# Shaping a nanobody against ADP-ribosylation/crystallin J1

The starting design is a 119-residue nanobody modelled against a bacterial protein, ADP-ribosylation/crystallin J1.

Target sequence: MELFRPVGEKELELIKQAGWRSFPPRLPEQPIFYPVLNARYAGEIAGRWNTKDANSGFKGYVTRFAVEDEYISRFEPHQAGASYHMEYWIPAEELAEFNRHIVGEIEVIQTFE

Starting nanobody: QLQLVESGGGLVQPGGSLRLSCEASGSFSSDEILAWYRQAPGKQRELVAWIADGGFRYYADSVKGRFTISRDNAKNTVYLQMNSLRPEDTAIYYCAARVDHFAEGFDHWGKGTPVTVSS

Co-folded model of the target and the binder:
Amino acid sequence: MELFRPVGEKELELIKQAGWRSFPPRLPEQPIFYPVLNARYAGEIAGRWNTKDANSGFKGYVTRFAVEDEYISRFEPHQAGASYHMEYWIPAEELAEFNRHIVGEIEVIQTFE
Amino acid sequence: QLQLVESGGGLVQPGGSLRLSCEASGSFSSDEILAWYRQAPGKQRELVAWIADGGFRYYADSVKGRFTISRDNAKNTVYLQMNSLRPEDTAIYYCAARVDHFAEGFDHWGKGTPVTVSS
Repeated sequence: MELFRPVGEKELELIKQAGWRSFPPRLPEQPIFYPVLNARYAGEIAGRWNTKDANSGFKGYVTRFAVEDEYISRFEPHQAGASYHMEYWIPAEELAEFNRHIVGEIEVIQTFE
Repeated sequence: QLQLVESGGGLVQPGGSLRLSCEASGSFSSDEILAWYRQAPGKQRELVAWIADGGFRYYADSVKGRFTISRDNAKNTVYLQMNSLRPEDTAIYYCAARVDHFAEGFDHWGKGTPVTVSS
């Protein structure tokens, strides 16, 4: 299944250091990892939120990646706003397992500043 | 502007119970994620539980089976029922919300309510 994630500069550097195959652990105040179901939603976050966030280095990147269908079927997508604001809510403690089911590389498909 | 106000903390003996309340004021949508965190002296703030619309709930391993998070949308209030309290549950308990669904973490926080579990 194809998924997307908006990231800032710091998270992107950590993804690069991991060989473009995994997302970094969440901070203590980030109990949920949010992969999103479409590039439009990821682009809104990267373009409107990450570009205004100091921890993101005031830059946003849309990443695209795939996860194994059988693995992601254990979770339900949730609507976080408008009808296309669809995301998964992955507990931070599950992220290590989530990363093991990423297929191929994490790709940057859009950049915002 | 949204404000979160916790109440219900206090001193309780081991094995006792408390019910924390968090009342939200201002504009608040039913699709927010609401959480309880706690911070013991000298430790990092840690997640206790979160609740989302549709009945989805999550609990930290340390509180599973003892704590119950619930939400009353009509009162714009989140509750934490704490049973079988232990001295290690002693902390300041914070209510938190993700109101901006673009935010990575929780973007609104209460001031906290202290809970002390001691004989």

Numbering runs sequentially along each chain, without an antibody scheme. The structures and binding outcomes here are all predictions, with no measurements behind them.

The nanobody's CDR3 loop sets F102 against a target helix carrying Y41, E44, I45, R48 and W49, while neighbouring H101 hydrogen-bonds to target Y41, A80 and H85. In the same loop, R98 pairs with target E87, and E104 with target R5 and R26. CDR1, CDR2 and the framework meet the target around P31, I32 and W89.

Each design is made from the baseline, the best design so far, and compared with it.

## CDR3 and the edges of the interface

In what direction, if any, does R98H+F106H move predicted binding? Downward. In the baseline, R98 forms a salt bridge with target E87 and leans on target Y34, while F106 covers target P31. Histidine is shorter than arginine, usually uncharged, and more polar than phenylalanine, so it may fill neither role. The variant has no reliable modelled placement, and neither swap can be singled out.

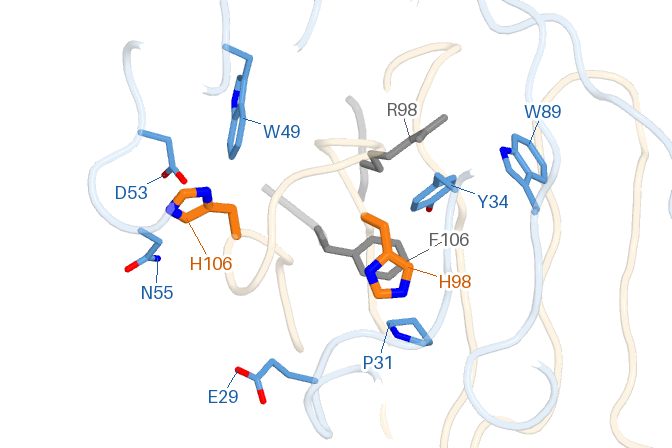
R98H+F106H near target P31, Y34 and W89, with old side chains gray, new ones orange and target residues blue. Dashes in these pictures mark polar contacts in a single prediction; the text goes by what most predictions agree on, which may be fewer bonds.

Is there any binding penalty from D100H+E104D? None; the prediction is a bonus. Binder D100 only grazes target W49, whereas H100 rests against it, plausibly because a ring suits tryptophan better than a carboxylate does. The shorter D104 gives up contact with target Q30 but stays paired with R5 and R26. In the framework, Y37 gains a hydrogen bond to the backbone of target P28, and W109 meets target E29. The swaps share the credit, and both enter the baseline.

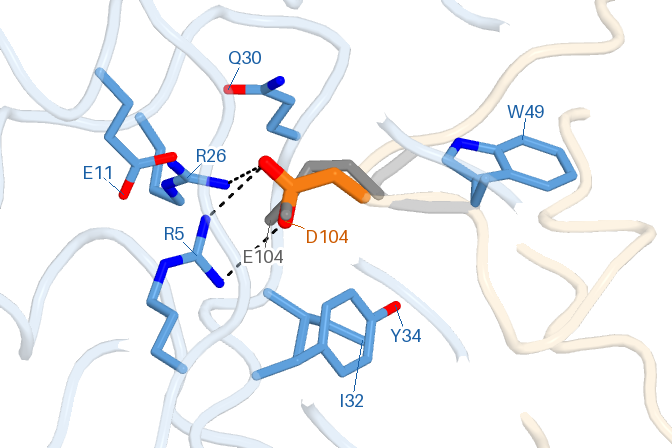
E104D among target R5, E11, R26 and Q30.

How does Y58R+D104E affect recognition of the target? Predicted recognition suffers. In CDR2, R58 replaces tyrosine's hydrogen bond to target E93 with salt bridges to E93 and E94, while binder E104 regains target Q30. However, binder H100 and A103 lose target W49, and Y37 loses its bond to target P28. Those losses may outweigh the new charge pairs, and the baseline stays.

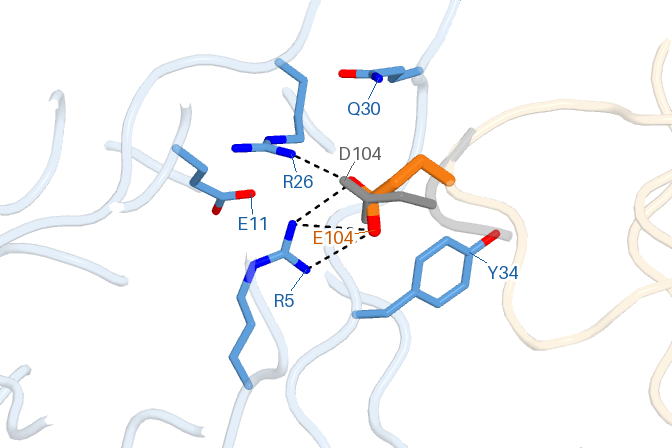
D104E beside target R5, E11, R26 and Q30.

Does S30R+F102Q damage binding? It does; predicted binding suffers badly. S30, in CDR1, has no lasting target contact, whereas F102 lies against target Y41, E44, I45 and W49. The variant cannot be placed with confidence, so its contacts are unknown. Losing the aromatic ring is the likelier cause, though this pair does not isolate it.

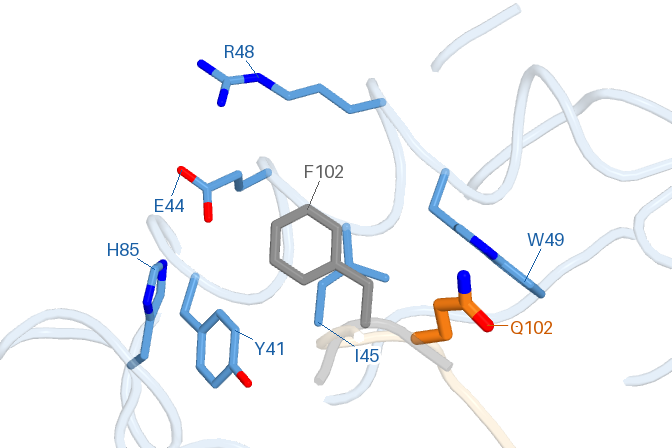
F102Q facing target Y41, E44, I45, R48 and W49.

Does Y58N favour binding or disfavour it? Neither, the prediction suggests. Binder Y58 rests on target P91 and hydrogen-bonds to E93, while the smaller asparagine only brushes them. The tyrosine's contacts appear dispensable, but with no clear gain the baseline keeps Y58.

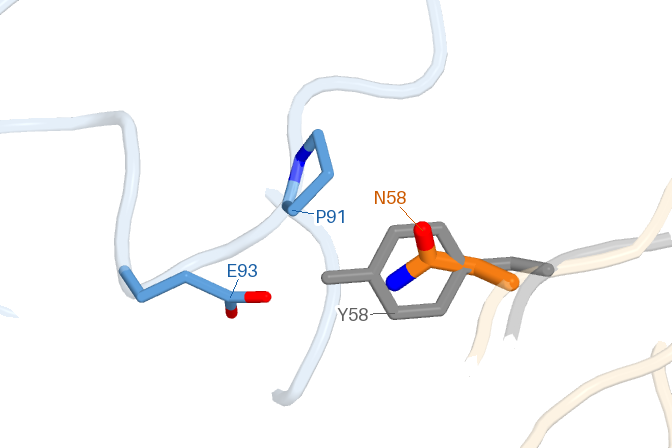
Y58N beside target P91 and E93.

Is S30R+F106L a gain, a loss or neutral for binding? A predicted gain. Binder R30, like the serine before it, finds no steady partner. In CDR3, L106 keeps phenylalanine's nonpolar contact with target P31 but loses a backbone hydrogen bond to target E29. Elsewhere, H101 gains contact with target H85 and F102 with target R48, while F56 leaves target W89. Leucine may let the loop settle better, though a longer-range effect of the arginine's charge is also possible. Both swaps join the baseline.

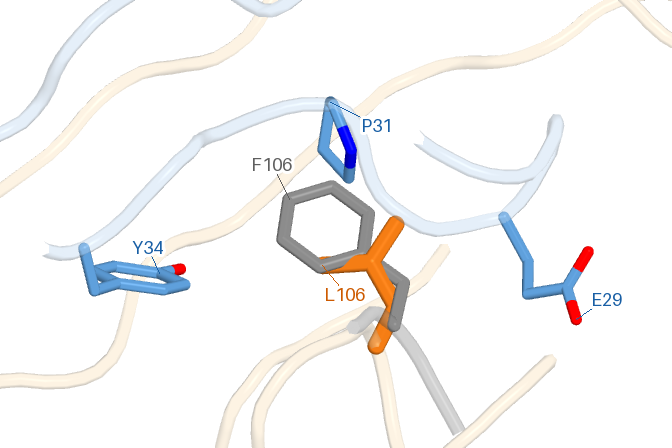
F106L near target E29, P31 and Y34.

Which way, if any, does Y58N move binding on this new baseline? Upward, in the prediction. Binder N58 sheds the tyrosine's packing against target P91 and E93, but this time holds the hydrogen bond to E93. A compact polar group seems to be enough here, and the earlier neutral result suggests that its value depends on the rest of the binder. N58 is carried forward.

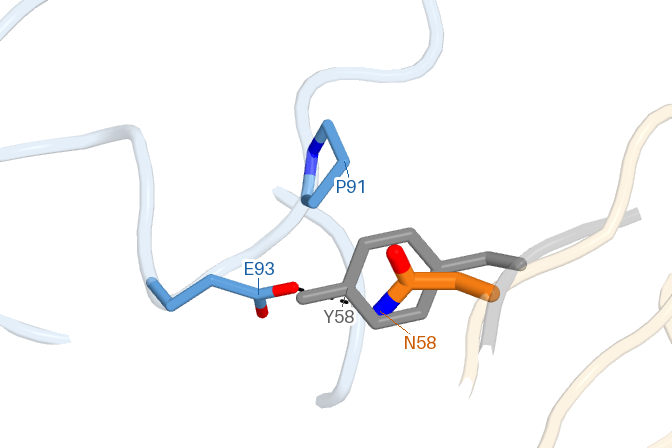
Y58N with target P91 and E93.

## The target's W49 helix and P31 loop

Does A103W carry a binding penalty? Yes, a predicted one. Alanine at this CDR3 position already touches target W49. Tryptophan touches it too, but binder H100 loses its own contact there. The larger ring may crowd out its neighbour while finding no new partner, and A103 stays.

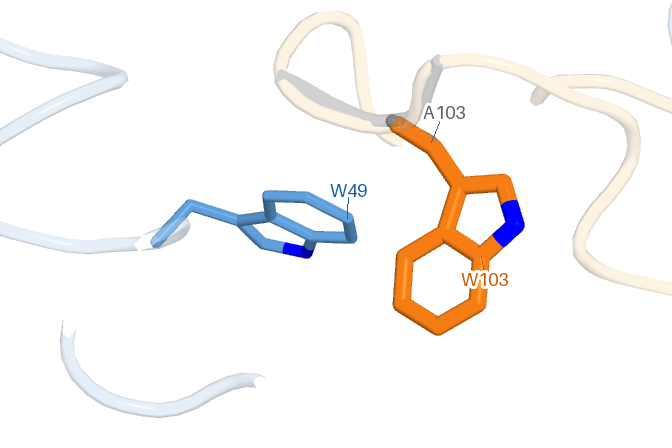
A103W next to target W49.

What does W50M+G105N do to recognition? Modelled recognition suffers severely. In the baseline, W50 of CDR2 sits against target I32, and G105 of CDR3 skims target E29 and Q30. No dependable arrangement emerges for the variant. Methionine lacks tryptophan's broad face, and asparagine may restrict a backbone shape that glycine allows, so either swap could be responsible.

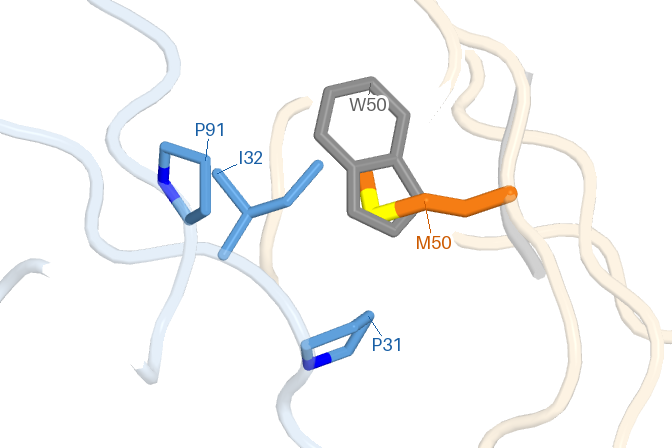
W50M, laid onto the earlier design's pose, near target P31, I32 and P91.

Is binding harmed by D53Y+F102N? It is, and the predicted damage is large. Binder D53, in CDR2, scarcely reaches target W89, and Y53 makes no stable contact. Binder F102 spans target Y41, E44, I45, R48 and W49, of which N102 retains only W49. Binder H100 also leaves W49, and H101 loses its hydrogen bonds to target Y41 and H85. A small amide probably cannot cover this helix as the ring does.

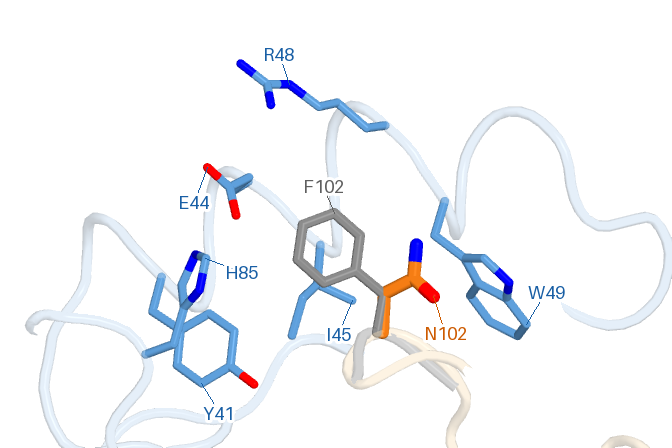
F102N opposite target Y41, E44, I45, R48, W49 and H85.

Does A52I+F102Q work for binding or against it? Strongly against it, by prediction. Position 52, in CDR2, touches target W89 with either side chain. Binder Q102 keeps target I45 and W49 but lets go of Y41, E44 and R48. Other contacts shuffle: D104 gains a hydrogen bond to target Q30, for example, while I33, L47 and F56 lose target W89, P31 and H78 respectively. Suspicion again falls on position 102, although the bulkier I52 may contribute.

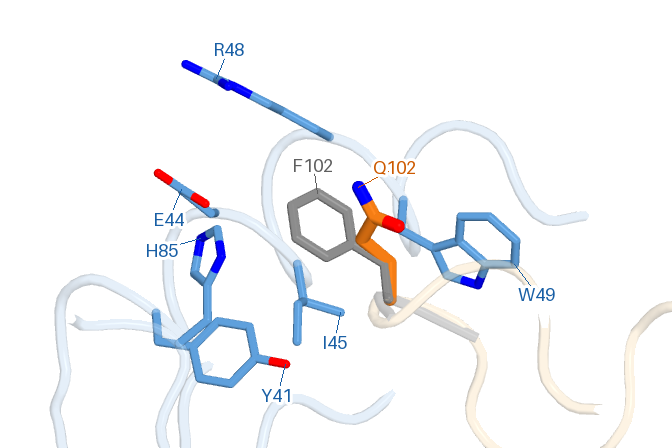
F102Q beside target Y41, E44, I45, R48 and W49.

Is F102Q alone a gain, a loss or neutral? A large loss in predicted binding. Phenylalanine's broad contact with the target helix shrinks to I45 and W49. Binder H101 loses its hydrogen bonds to target Y41 and H85, and D104 its backbone hydrogen bond to target R26. This design isolates the swap, and suggests that the ring both covers the helix and steadies the surrounding loop.

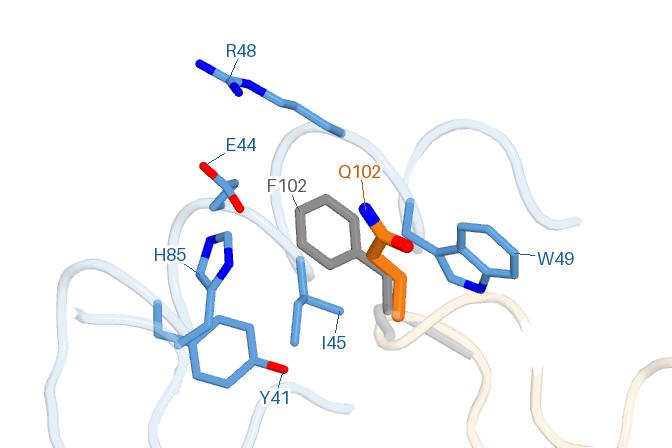
F102Q among target Y41, I45, W49 and H85.

In what direction does F102K push binding? Sharply downward, as computed. Binder K102 still touches target E44, I45 and W49, and adds a salt bridge to E44. It misses target Y41 and R48, however, and the backbone hydrogen bonds from H101 to target Y41 and from D104 to target R26 disappear. A charge pair on a flexible chain apparently cannot replace a flat hydrophobic ring, and the baseline keeps F102.

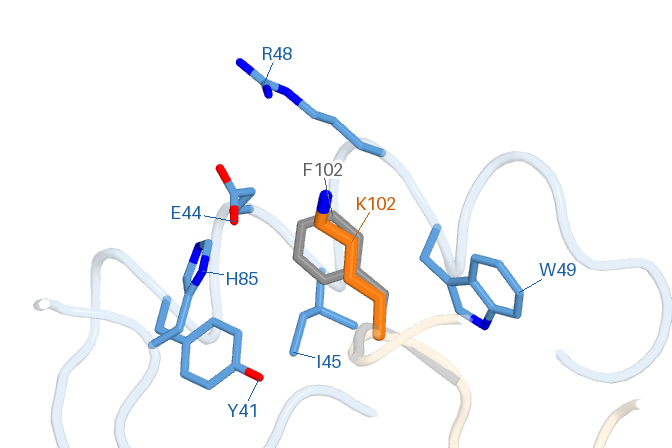
F102K against target Y41, E44, I45, R48 and W49.

## The CDR2 and CDR3 contact patches

Is there a binding cost to D53G+A103T? Yes, a cost is predicted. Binder position 53 stays at the fringe of target W89, and T103 touches target W49 as alanine does. L106 gains a backbone hydrogen bond to target E29, but Y37 loses contact with that residue, H100 leaves target W49, and D104 loses its backbone bond to target R26. As with A103W, extra bulk may displace H100, though glycine could also loosen CDR2.

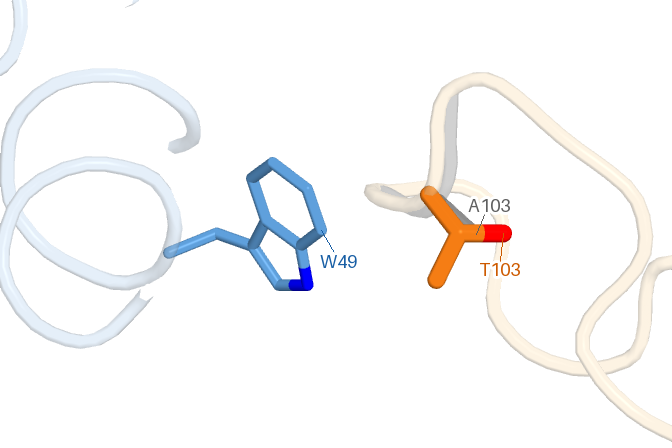
A103T next to target W49.

How well does the binder recognise its target after F56E+F102Q? Far less well, in the prediction. In CDR2, F56 lies against target H78, and E56 hydrogen-bonds to it instead. Q102 again reaches only target I45 and W49, and hydrogen bonds from CDR3 to target H85 and R26 are lost. Since F102Q alone causes a large drop, this says little about E56, except that it offers no rescue.

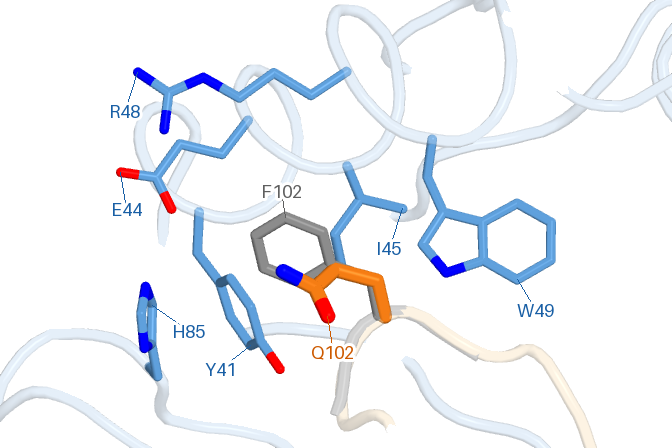
F102Q near target Y41, I45, R48, W49 and H85.

Does F102Q+A103T damage binding? It does; expected binding falls steeply. Of phenylalanine's helix contacts, Q102 retains just target W49, while T103 leaves W49 and only grazes target Y34. Binder H100 also loses W49, and H101 its hydrogen bonds to target Y41 and H85. This stretch of CDR3 seems to slip from its seat, and neither swap is kept.

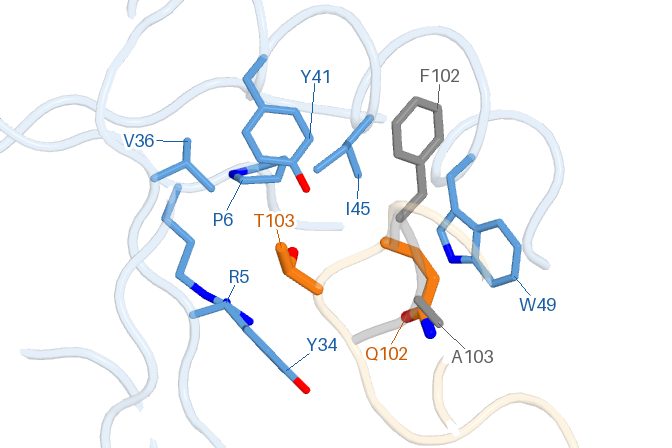
F102Q+A103T with target Y34, Y41, I45 and W49.

Does N58G favour binding or disfavour it? It is predicted to disfavour it. Binder N58 hydrogen-bonds to target E93, whereas glycine has no side chain to offer and makes no persistent contact. The missing bond is a plausible cause, perhaps along with a more flexible backbone. N58 stays.

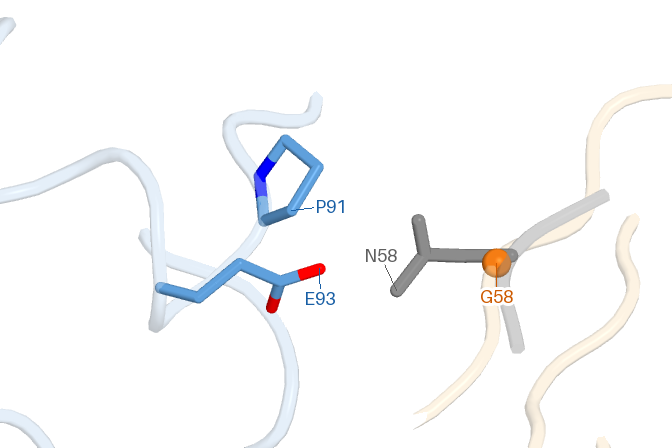
N58G beside target P91 and E93.

## The whole interface

The best design overall carries S30R+Y58N+D100H+E104D+F106L. It is predicted to bind far better than the start, with moderate confidence in the modelled interface.

Final nanobody: QLQLVESGGGLVQPGGSLRLSCEASGSFSRDEILAWYRQAPGKQRELVAWIADGGFRNYADSVKGRFTISRDNAKNTVYLQMNSLRPEDTAIYYCAARVHHFADGLDHWGKGTPVTVSS

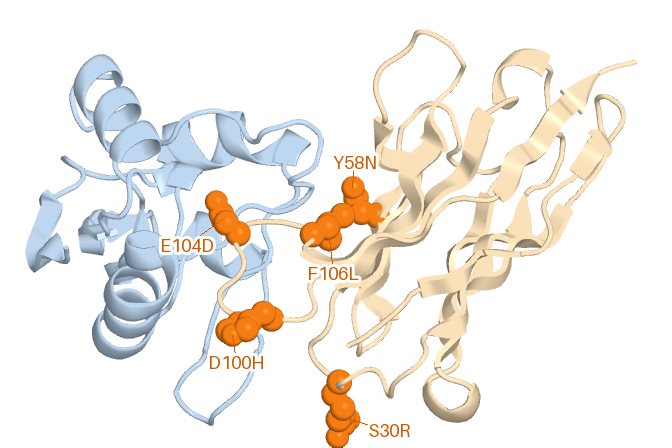
The final complex, with the target pale blue, the binder pale orange and side chains that differ from the start as orange spheres.

Above all, the predictions favour phenylalanine at binder position 102, spread across the target helix from Y41 to W49. Around it, the favoured design has H101 hydrogen-bonding to target Y41, A80 and H85, while H100 and a small A103 share target W49. Its charges are complementary, with D104 facing target R5 and R26, R98 facing target E87, and framework R45 facing target E29.

Hydrophobic binder residues I33, L47, W50 and L106 cover the target's P31 and I32. At binder position 58, the predictions favour a compact hydrogen-bond donor, asparagine, for target E93, at least once R30 and L106 are present. H100 with D104, and R30 with L106, are supported only as pairs.

The predictions argue most strongly against a polar or charged replacement for F102, even one that adds a salt bridge. They also disfavour bulk at 103, glycine at 58, and the pairs R98H+F106H and W50M+G105N. In these models, a new contact does not make up for unsettling CDR3 from the target helix.